# A minibinder against an ANR family regulator from Pectobacterium

The binder covers a largely helical surface of the target, an ANR family transcriptional regulator from Pectobacterium. Aromatic side chains lie across this surface, bordered by charged residues, and two helices of the 79-residue minibinder rest against it.

Target sequence: MYLGVKINTAYLTAANHAAEYERARDFTQAKMMWLAALRHANTKDSGWCELRAEFCEKWVNKIEVTNG

Starting binder sequence: SPELDFYRRIVAHLASLVAGTDAIPSLKLHEGEADRFIEIFTELRAIANPDEARQYKSLIDQLKRIRARIRRKLAALSQ

All structures and binding outcomes here are computer predictions, not measurements. Each variant carries a single edit to the binder and is compared with the baseline, the best design up to that point.

## The target's F55 and the edges of the site

The edit L44E, in binder helix 2, leaves predicted affinity about the same. Leucine lies against the target's W59, whereas glutamate forms a salt bridge with the target's K62, and the binder's S16 gains a hydrogen bond to the target's K44. The polar gains may offset the lost hydrophobic contact. The starting design remains the baseline.

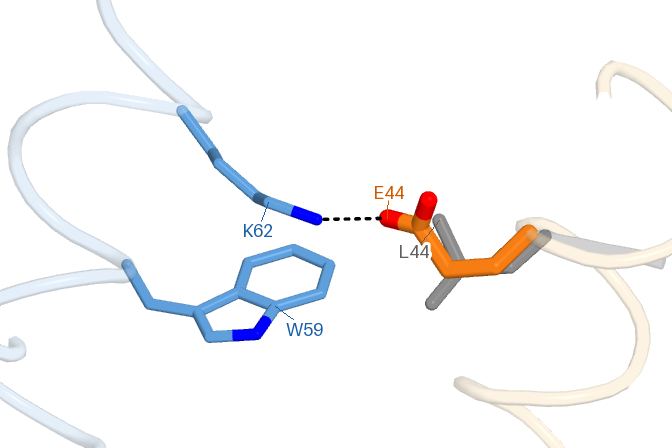
L44E beside the target's W59 and K62, with the old side chain in gray, the new one in orange and target residues in blue. Each close-up shows one of several predicted models, with close polar atoms joined by dashes; the text follows the consensus of the predictions, so the two can differ.

With F6V in helix 1, predicted affinity is much lower. Phenylalanine spans the target's E54, F55 and K58, but valine no longer reaches F55. The binder's R9 picks up the target's L51, which apparently cannot make up for the lost aromatic pairing. F6 stays.

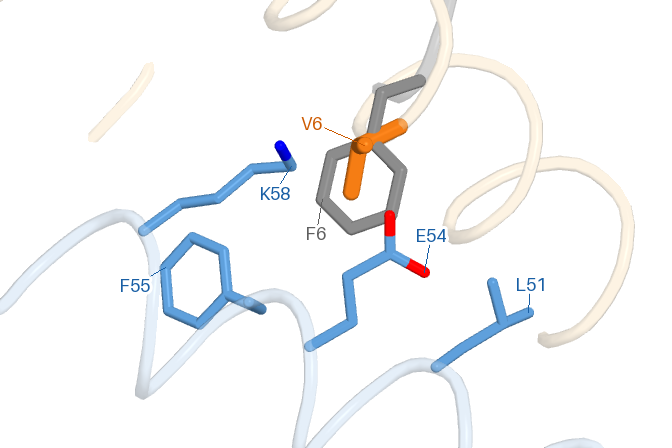
F6V with the target's L51, E54, F55 and K58.

A23N, in the binder's connecting loop, has little effect on predicted affinity. Alanine grazes the target's V5, K6 and I7, while asparagine settles against I7. This firmer peripheral contact seems to add little, and the edit is not kept.

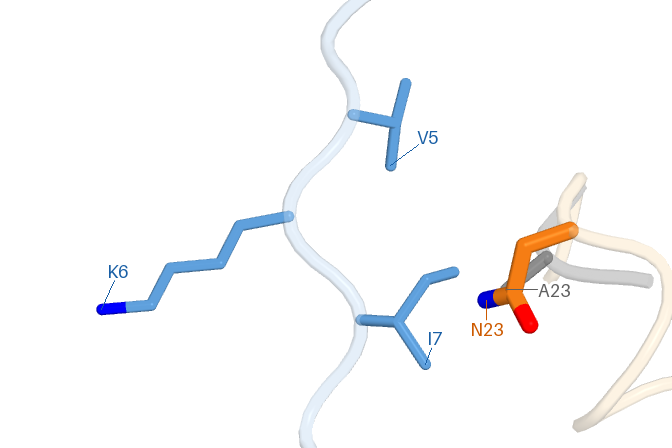
A23N with the target's V5, K6 and I7.

Predicted affinity is far lower with E3F. Near the start of helix 1, glutamate forms a salt bridge with the target's K62, and phenylalanine instead leans on K58 and K62. A carboxylate probably suits these lysines better than a ring that cannot balance their charge, so E3 is retained.

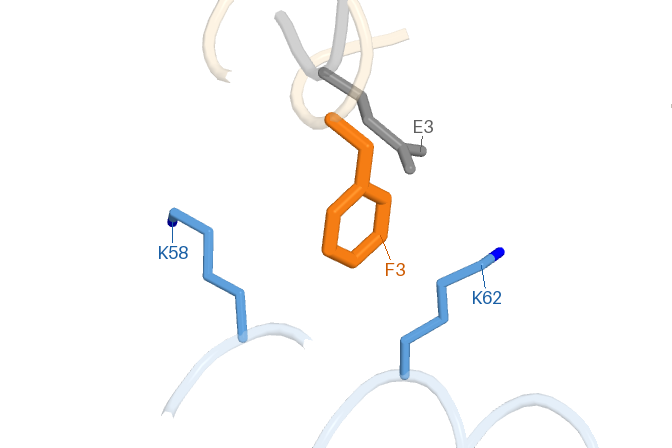
E3F with the target's K58 and K62.

## The target's W48 and its surroundings

E33M, in helix 2, lowers predicted affinity. Glutamate touches and hydrogen-bonds to the target's W48 and forms a salt bridge with R52. Methionine makes nonpolar contact with both, and with W34, but gives up the polar bonds. Leaving R52 without this polar partner is a plausible cost, and the edit is dropped.

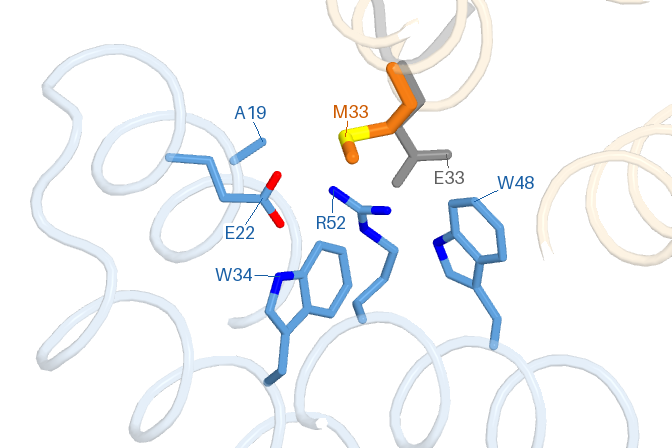
E33M with the target's A19, E22, W34, W48 and R52.

Predicted affinity is also lower for L17K. The leucine, in helix 1, nestles against the target's K44 and W48. Lysine keeps W48 and forms a salt bridge with D45, but loses K44. The new ion pair seems a poor exchange for leucine's fit, and L17 stays.

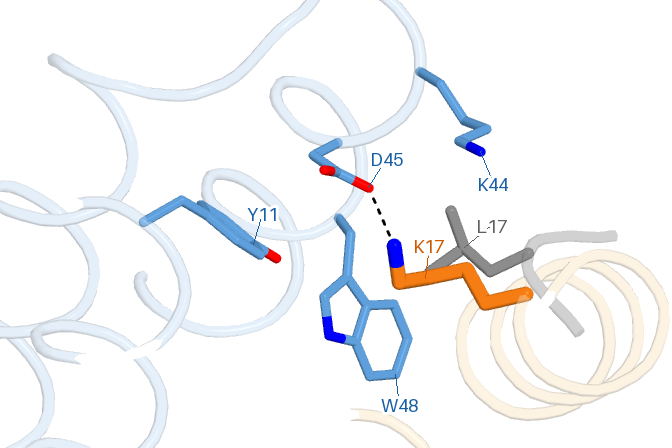
L17K with the target's Y11, K44, D45 and W48.

L14I gives lower predicted affinity than the baseline and is set aside. Both isomers touch the target's W48 from helix 1, so the contacts do not explain the difference.

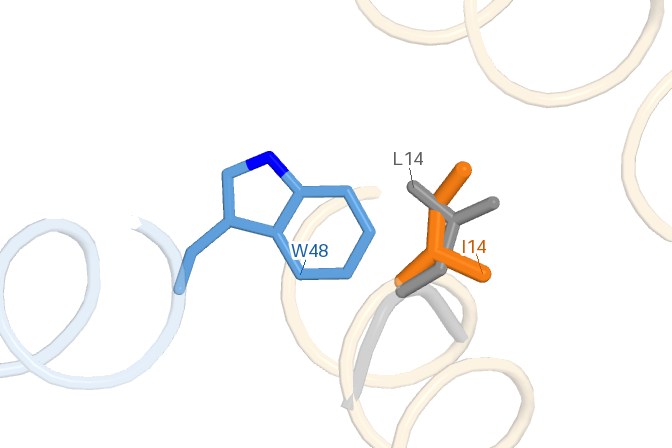
L14I with the target's W48.

The same substitution in helix 2, L29I, makes predicted affinity much lower. Leucine rests on the target's A15 and N16, whereas isoleucine contacts L12 and N16. Branching closer to the backbone may keep the side chain from filling the space over the small A15. Leucine is retained.

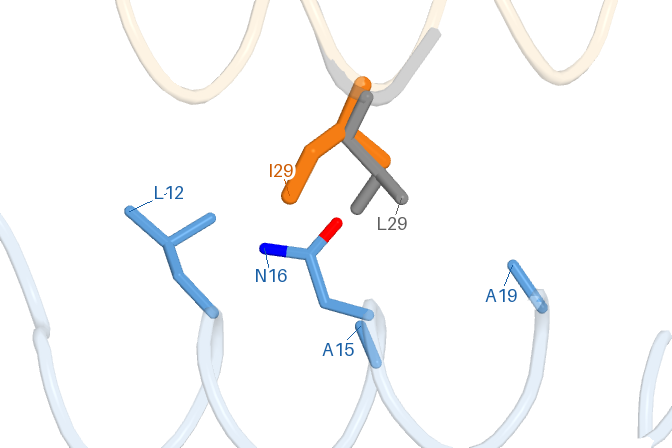
L29I with the target's L12, A15, N16 and A19.

## Along the binder's second helix

E39D leaves predicted affinity essentially unchanged. Neither acid has a lasting contact with the target in these models, which may be why shortening the side chain matters little. The baseline keeps E39.

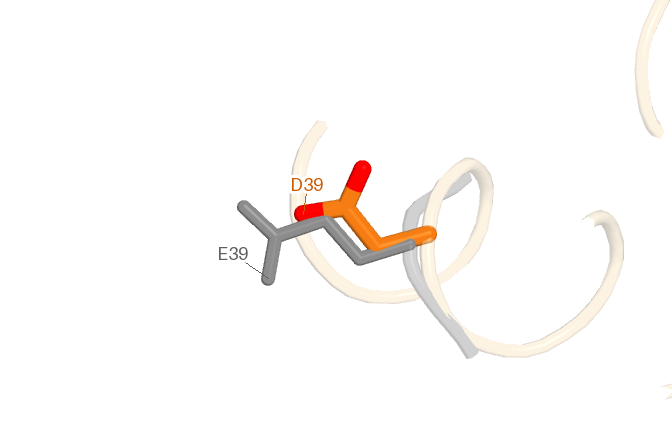
E39D, with no target residue near enough to be drawn.

With E33S, predicted affinity is higher. Serine gives up glutamate's contacts with the target's W48 and replaces the salt bridge to R52 with a hydrogen bond. The binder's R9 also gains contact with the target's L51. Taken with the methionine result, this suggests that R52 favors a polar partner, which need not be charged and may fit better when small. This variant becomes the baseline.

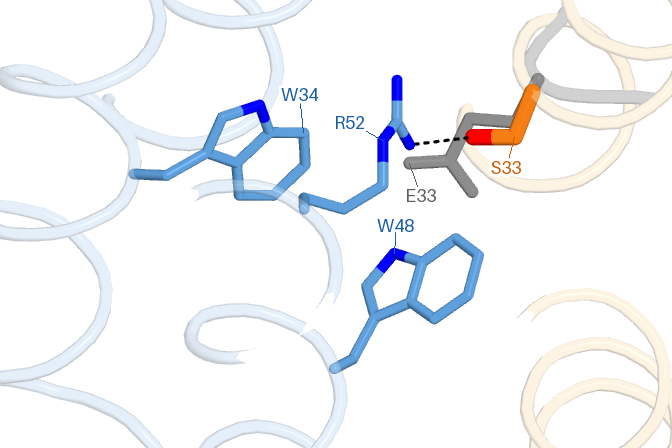
E33S with the target's W34, W48 and R52.

Predicted affinity holds level with I40F. Phenylalanine keeps isoleucine's contacts with the target's F55 and W59 and adds F27, while the binder's L44 gains contact with K62. However, the binder's R36 now lies against the target's R23, and repulsion between these like charges could cancel the benefit. I40 stays.

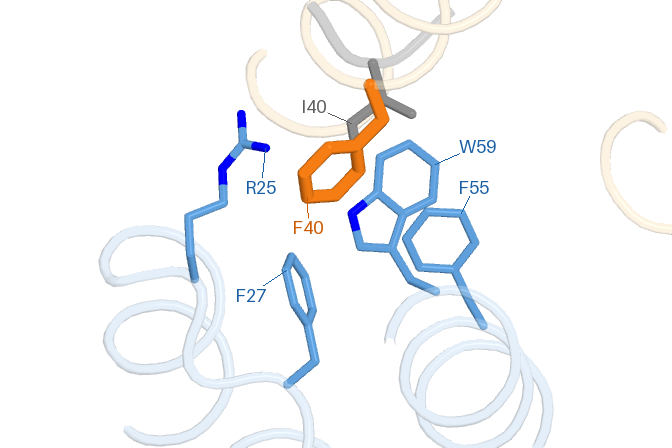
I40F with the target's R25, F27, F55 and W59.

## The binder's loop and the end of its first helix

D22S makes no appreciable difference to predicted affinity. The aspartate, in the binder's loop, has no persistent partner on the target, and serine only brushes V5. The edit is not carried forward.

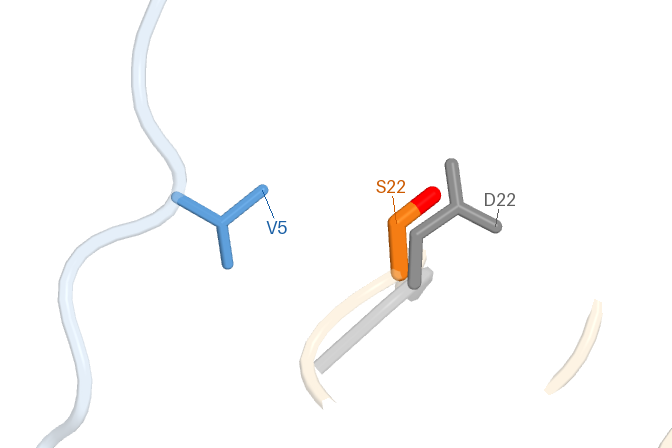
D22S with the target's V5.

For L17Y, predicted affinity is much lower. Tyrosine keeps the target's K44 and both touches and hydrogen-bonds to D45, but it leaves W48. Elsewhere, the binder's H30 gains contact with W48, and its F6 loses a contact with L51 present in this baseline. Lysine and tyrosine each reach D45 while losing one of leucine's partners, which suggests that bridging K44 and W48 matters more. L17 again stays.

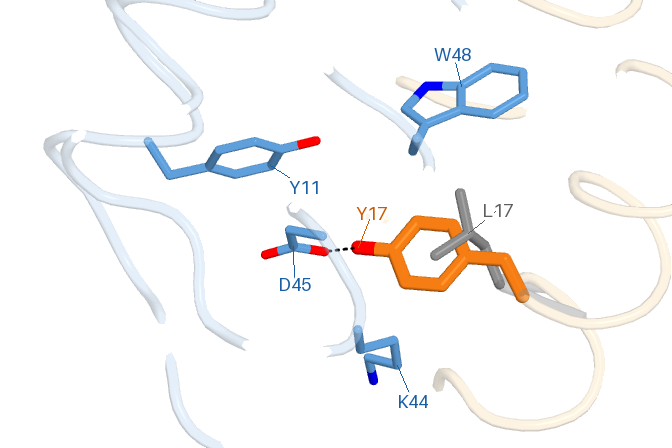
L17Y with the target's Y11, K44, D45 and W48.

Back in the loop, D22N yields about the same predicted affinity as the baseline. Asparagine, like aspartate, makes no sustained contact with the target, so the charge here appears unimportant. D22 remains.

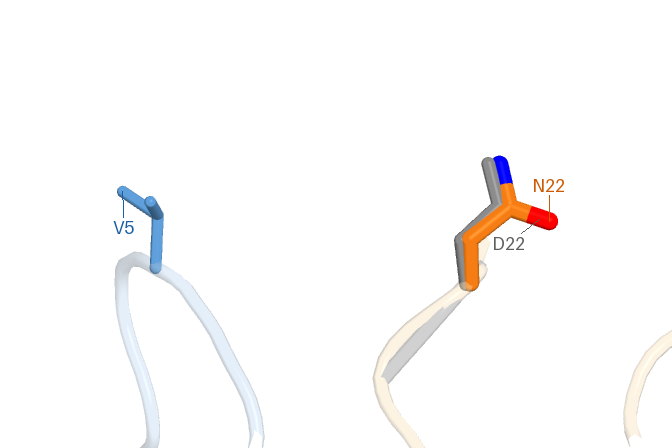
D22N with the target's V5.

## From the target's F27 across to W48

R36F, in helix 2, raises predicted affinity. The arginine forms a salt bridge with the target's E22 in the starting design, but in the current baseline it only skims E22 and F27. Phenylalanine fits against E22, R23, F27 and F55, and the binder's E39 gains a salt bridge with the target's R25. The ring probably fills an underused patch while removing a positive charge near the target's arginines. The baseline now carries both E33S and R36F.

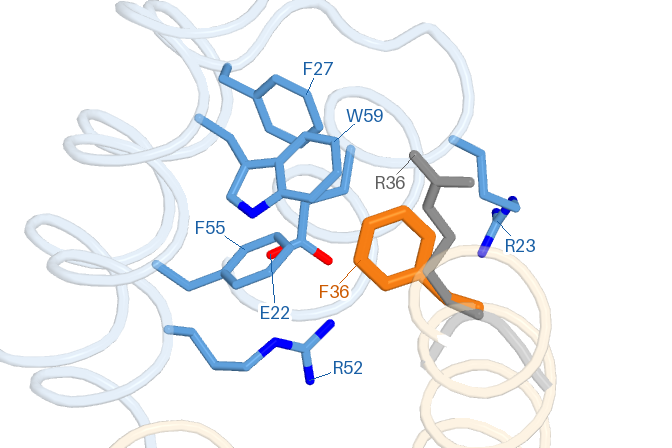
R36F with the target's E22, R23, F27, R52, F55 and W59.

S33P results in far lower predicted affinity. Proline touches the target's R52 but cannot make serine's hydrogen bond, and the binder's L29 gains contact with the target's L12. As with methionine, R52 loses a polar partner, and proline may also distort helix 2. Serine is kept.

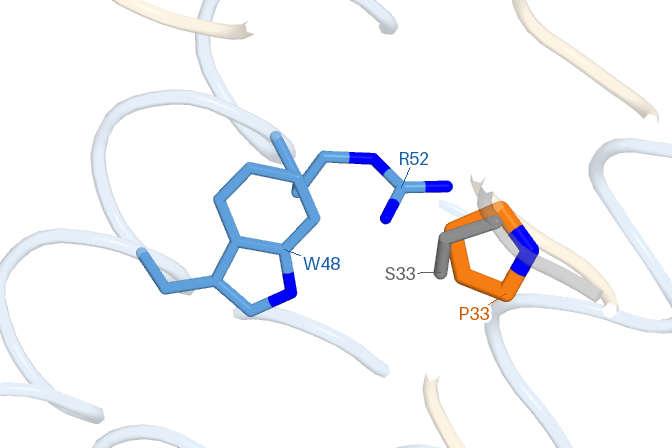
S33P with the target's W48 and R52.

The charge reversal E43K leaves predicted affinity much as it was. Glutamate in helix 2 forms a salt bridge with the target's R25, while lysine makes only glancing contact with R25, T66 and N67. This ion pair seems dispensable, perhaps because the binder's E39 can also pair with R25. The baseline keeps E43.

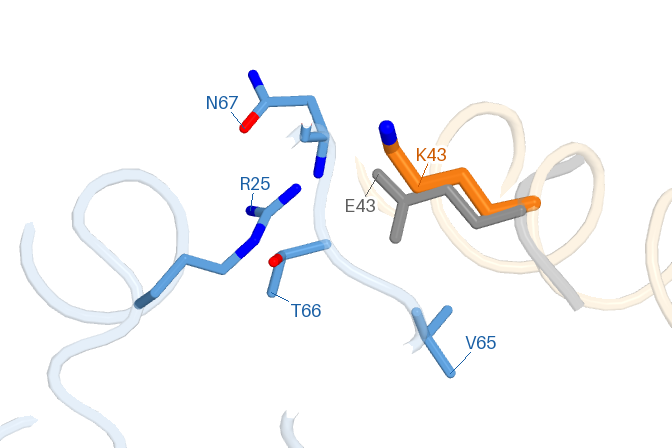
E43K with the target's R25, V65, T66 and N67.

Predicted affinity is similarly steady with F36Y. Tyrosine retains the target's E22, R23 and F55 but loses F27, and the salt bridge from the binder's E39 moves from R25 to R23. The patch appears to accept either ring, and F36 stays.

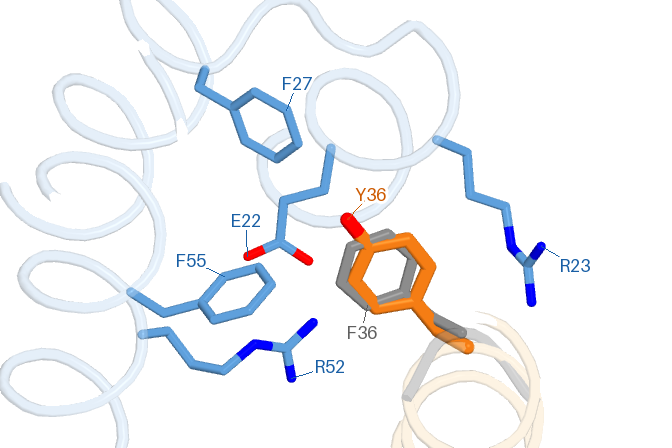
F36Y with the target's E22, R23, F27, R52 and F55.

L14I, now made in the baseline carrying S33 and F36, leaves predicted affinity about the same. Either side chain again touches the target's W48, and the contacts do not show why the earlier penalty is absent. The preference for leucine is therefore uncertain, though L14 is retained.

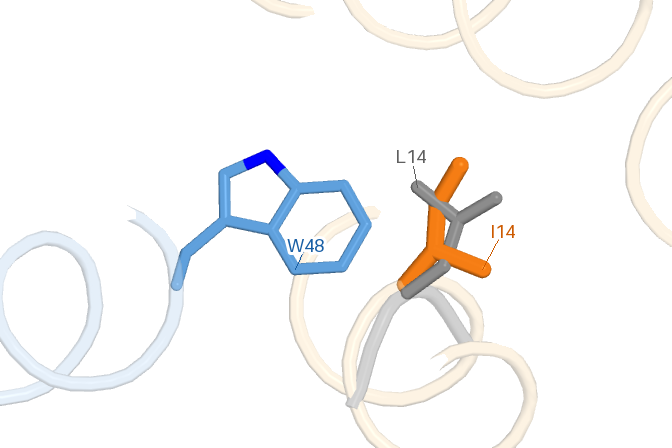
L14I in the later baseline, with the target's W48.

## The assembled interface

The best design overall carries E33S and R36F. Its predicted affinity is much higher than that of the starting design, and its interface is modelled with confidence.

Final binder sequence: SPELDFYRRIVAHLASLVAGTDAIPSLKLHEGSADFFIEIFTELRAIANPDEARQYKSLIDQLKRIRARIRRKLAALSQ

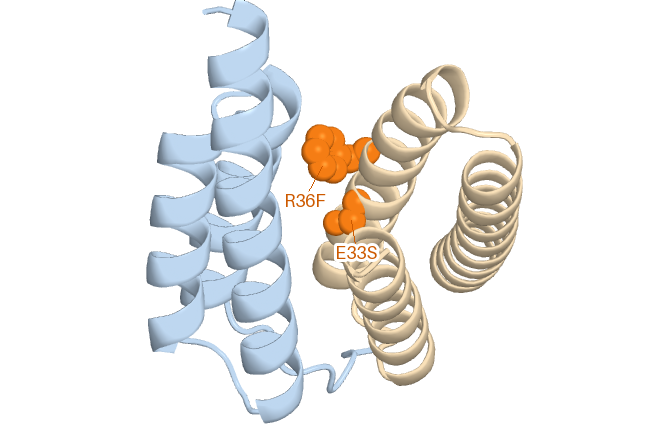
The final complex, with the target in pale blue, the binder in pale orange and the side chains that differ from the start as orange spheres.

## What the target asks of a binder

The predictions favor hydrophobic cover for the target's W48, L51, F55 and W59. Helix 1 supplies F6, Y7, I10, H13, L14 and L17, and helix 2 supplies F37, I40 and L44. In the final model, Y7 also hydrogen-bonds to the target's W59, and H13 to the backbone of K44. Of these binder positions, 7, 10, 13 and 37 are supported by contacts alone, since none is varied.

Among the edited binder positions, the predictions favor a large ring at 6 that reaches the target's F55, leucine at 17 across K44 and W48, and leucine at 29 over A15 and N16. Position 33 does best with a small polar side chain that hydrogen-bonds to R52, and position 36 with phenylalanine or tyrosine against E22, R23 and F55. Glutamate is preferred to phenylalanine at 3, although its salt bridge with K62 is not among the final model's contacts. Positions 22, 23, 39, 40, 43 and 44 tolerate the substitutions tried.

The predictions argue against shrinking the binder's F6 to valine, placing methionine or proline at 33, using isoleucine at 29, or trading leucine's fit at 17 for a polar bond to the target's D45. On this surface, a new contact is best judged together with the contacts it displaces.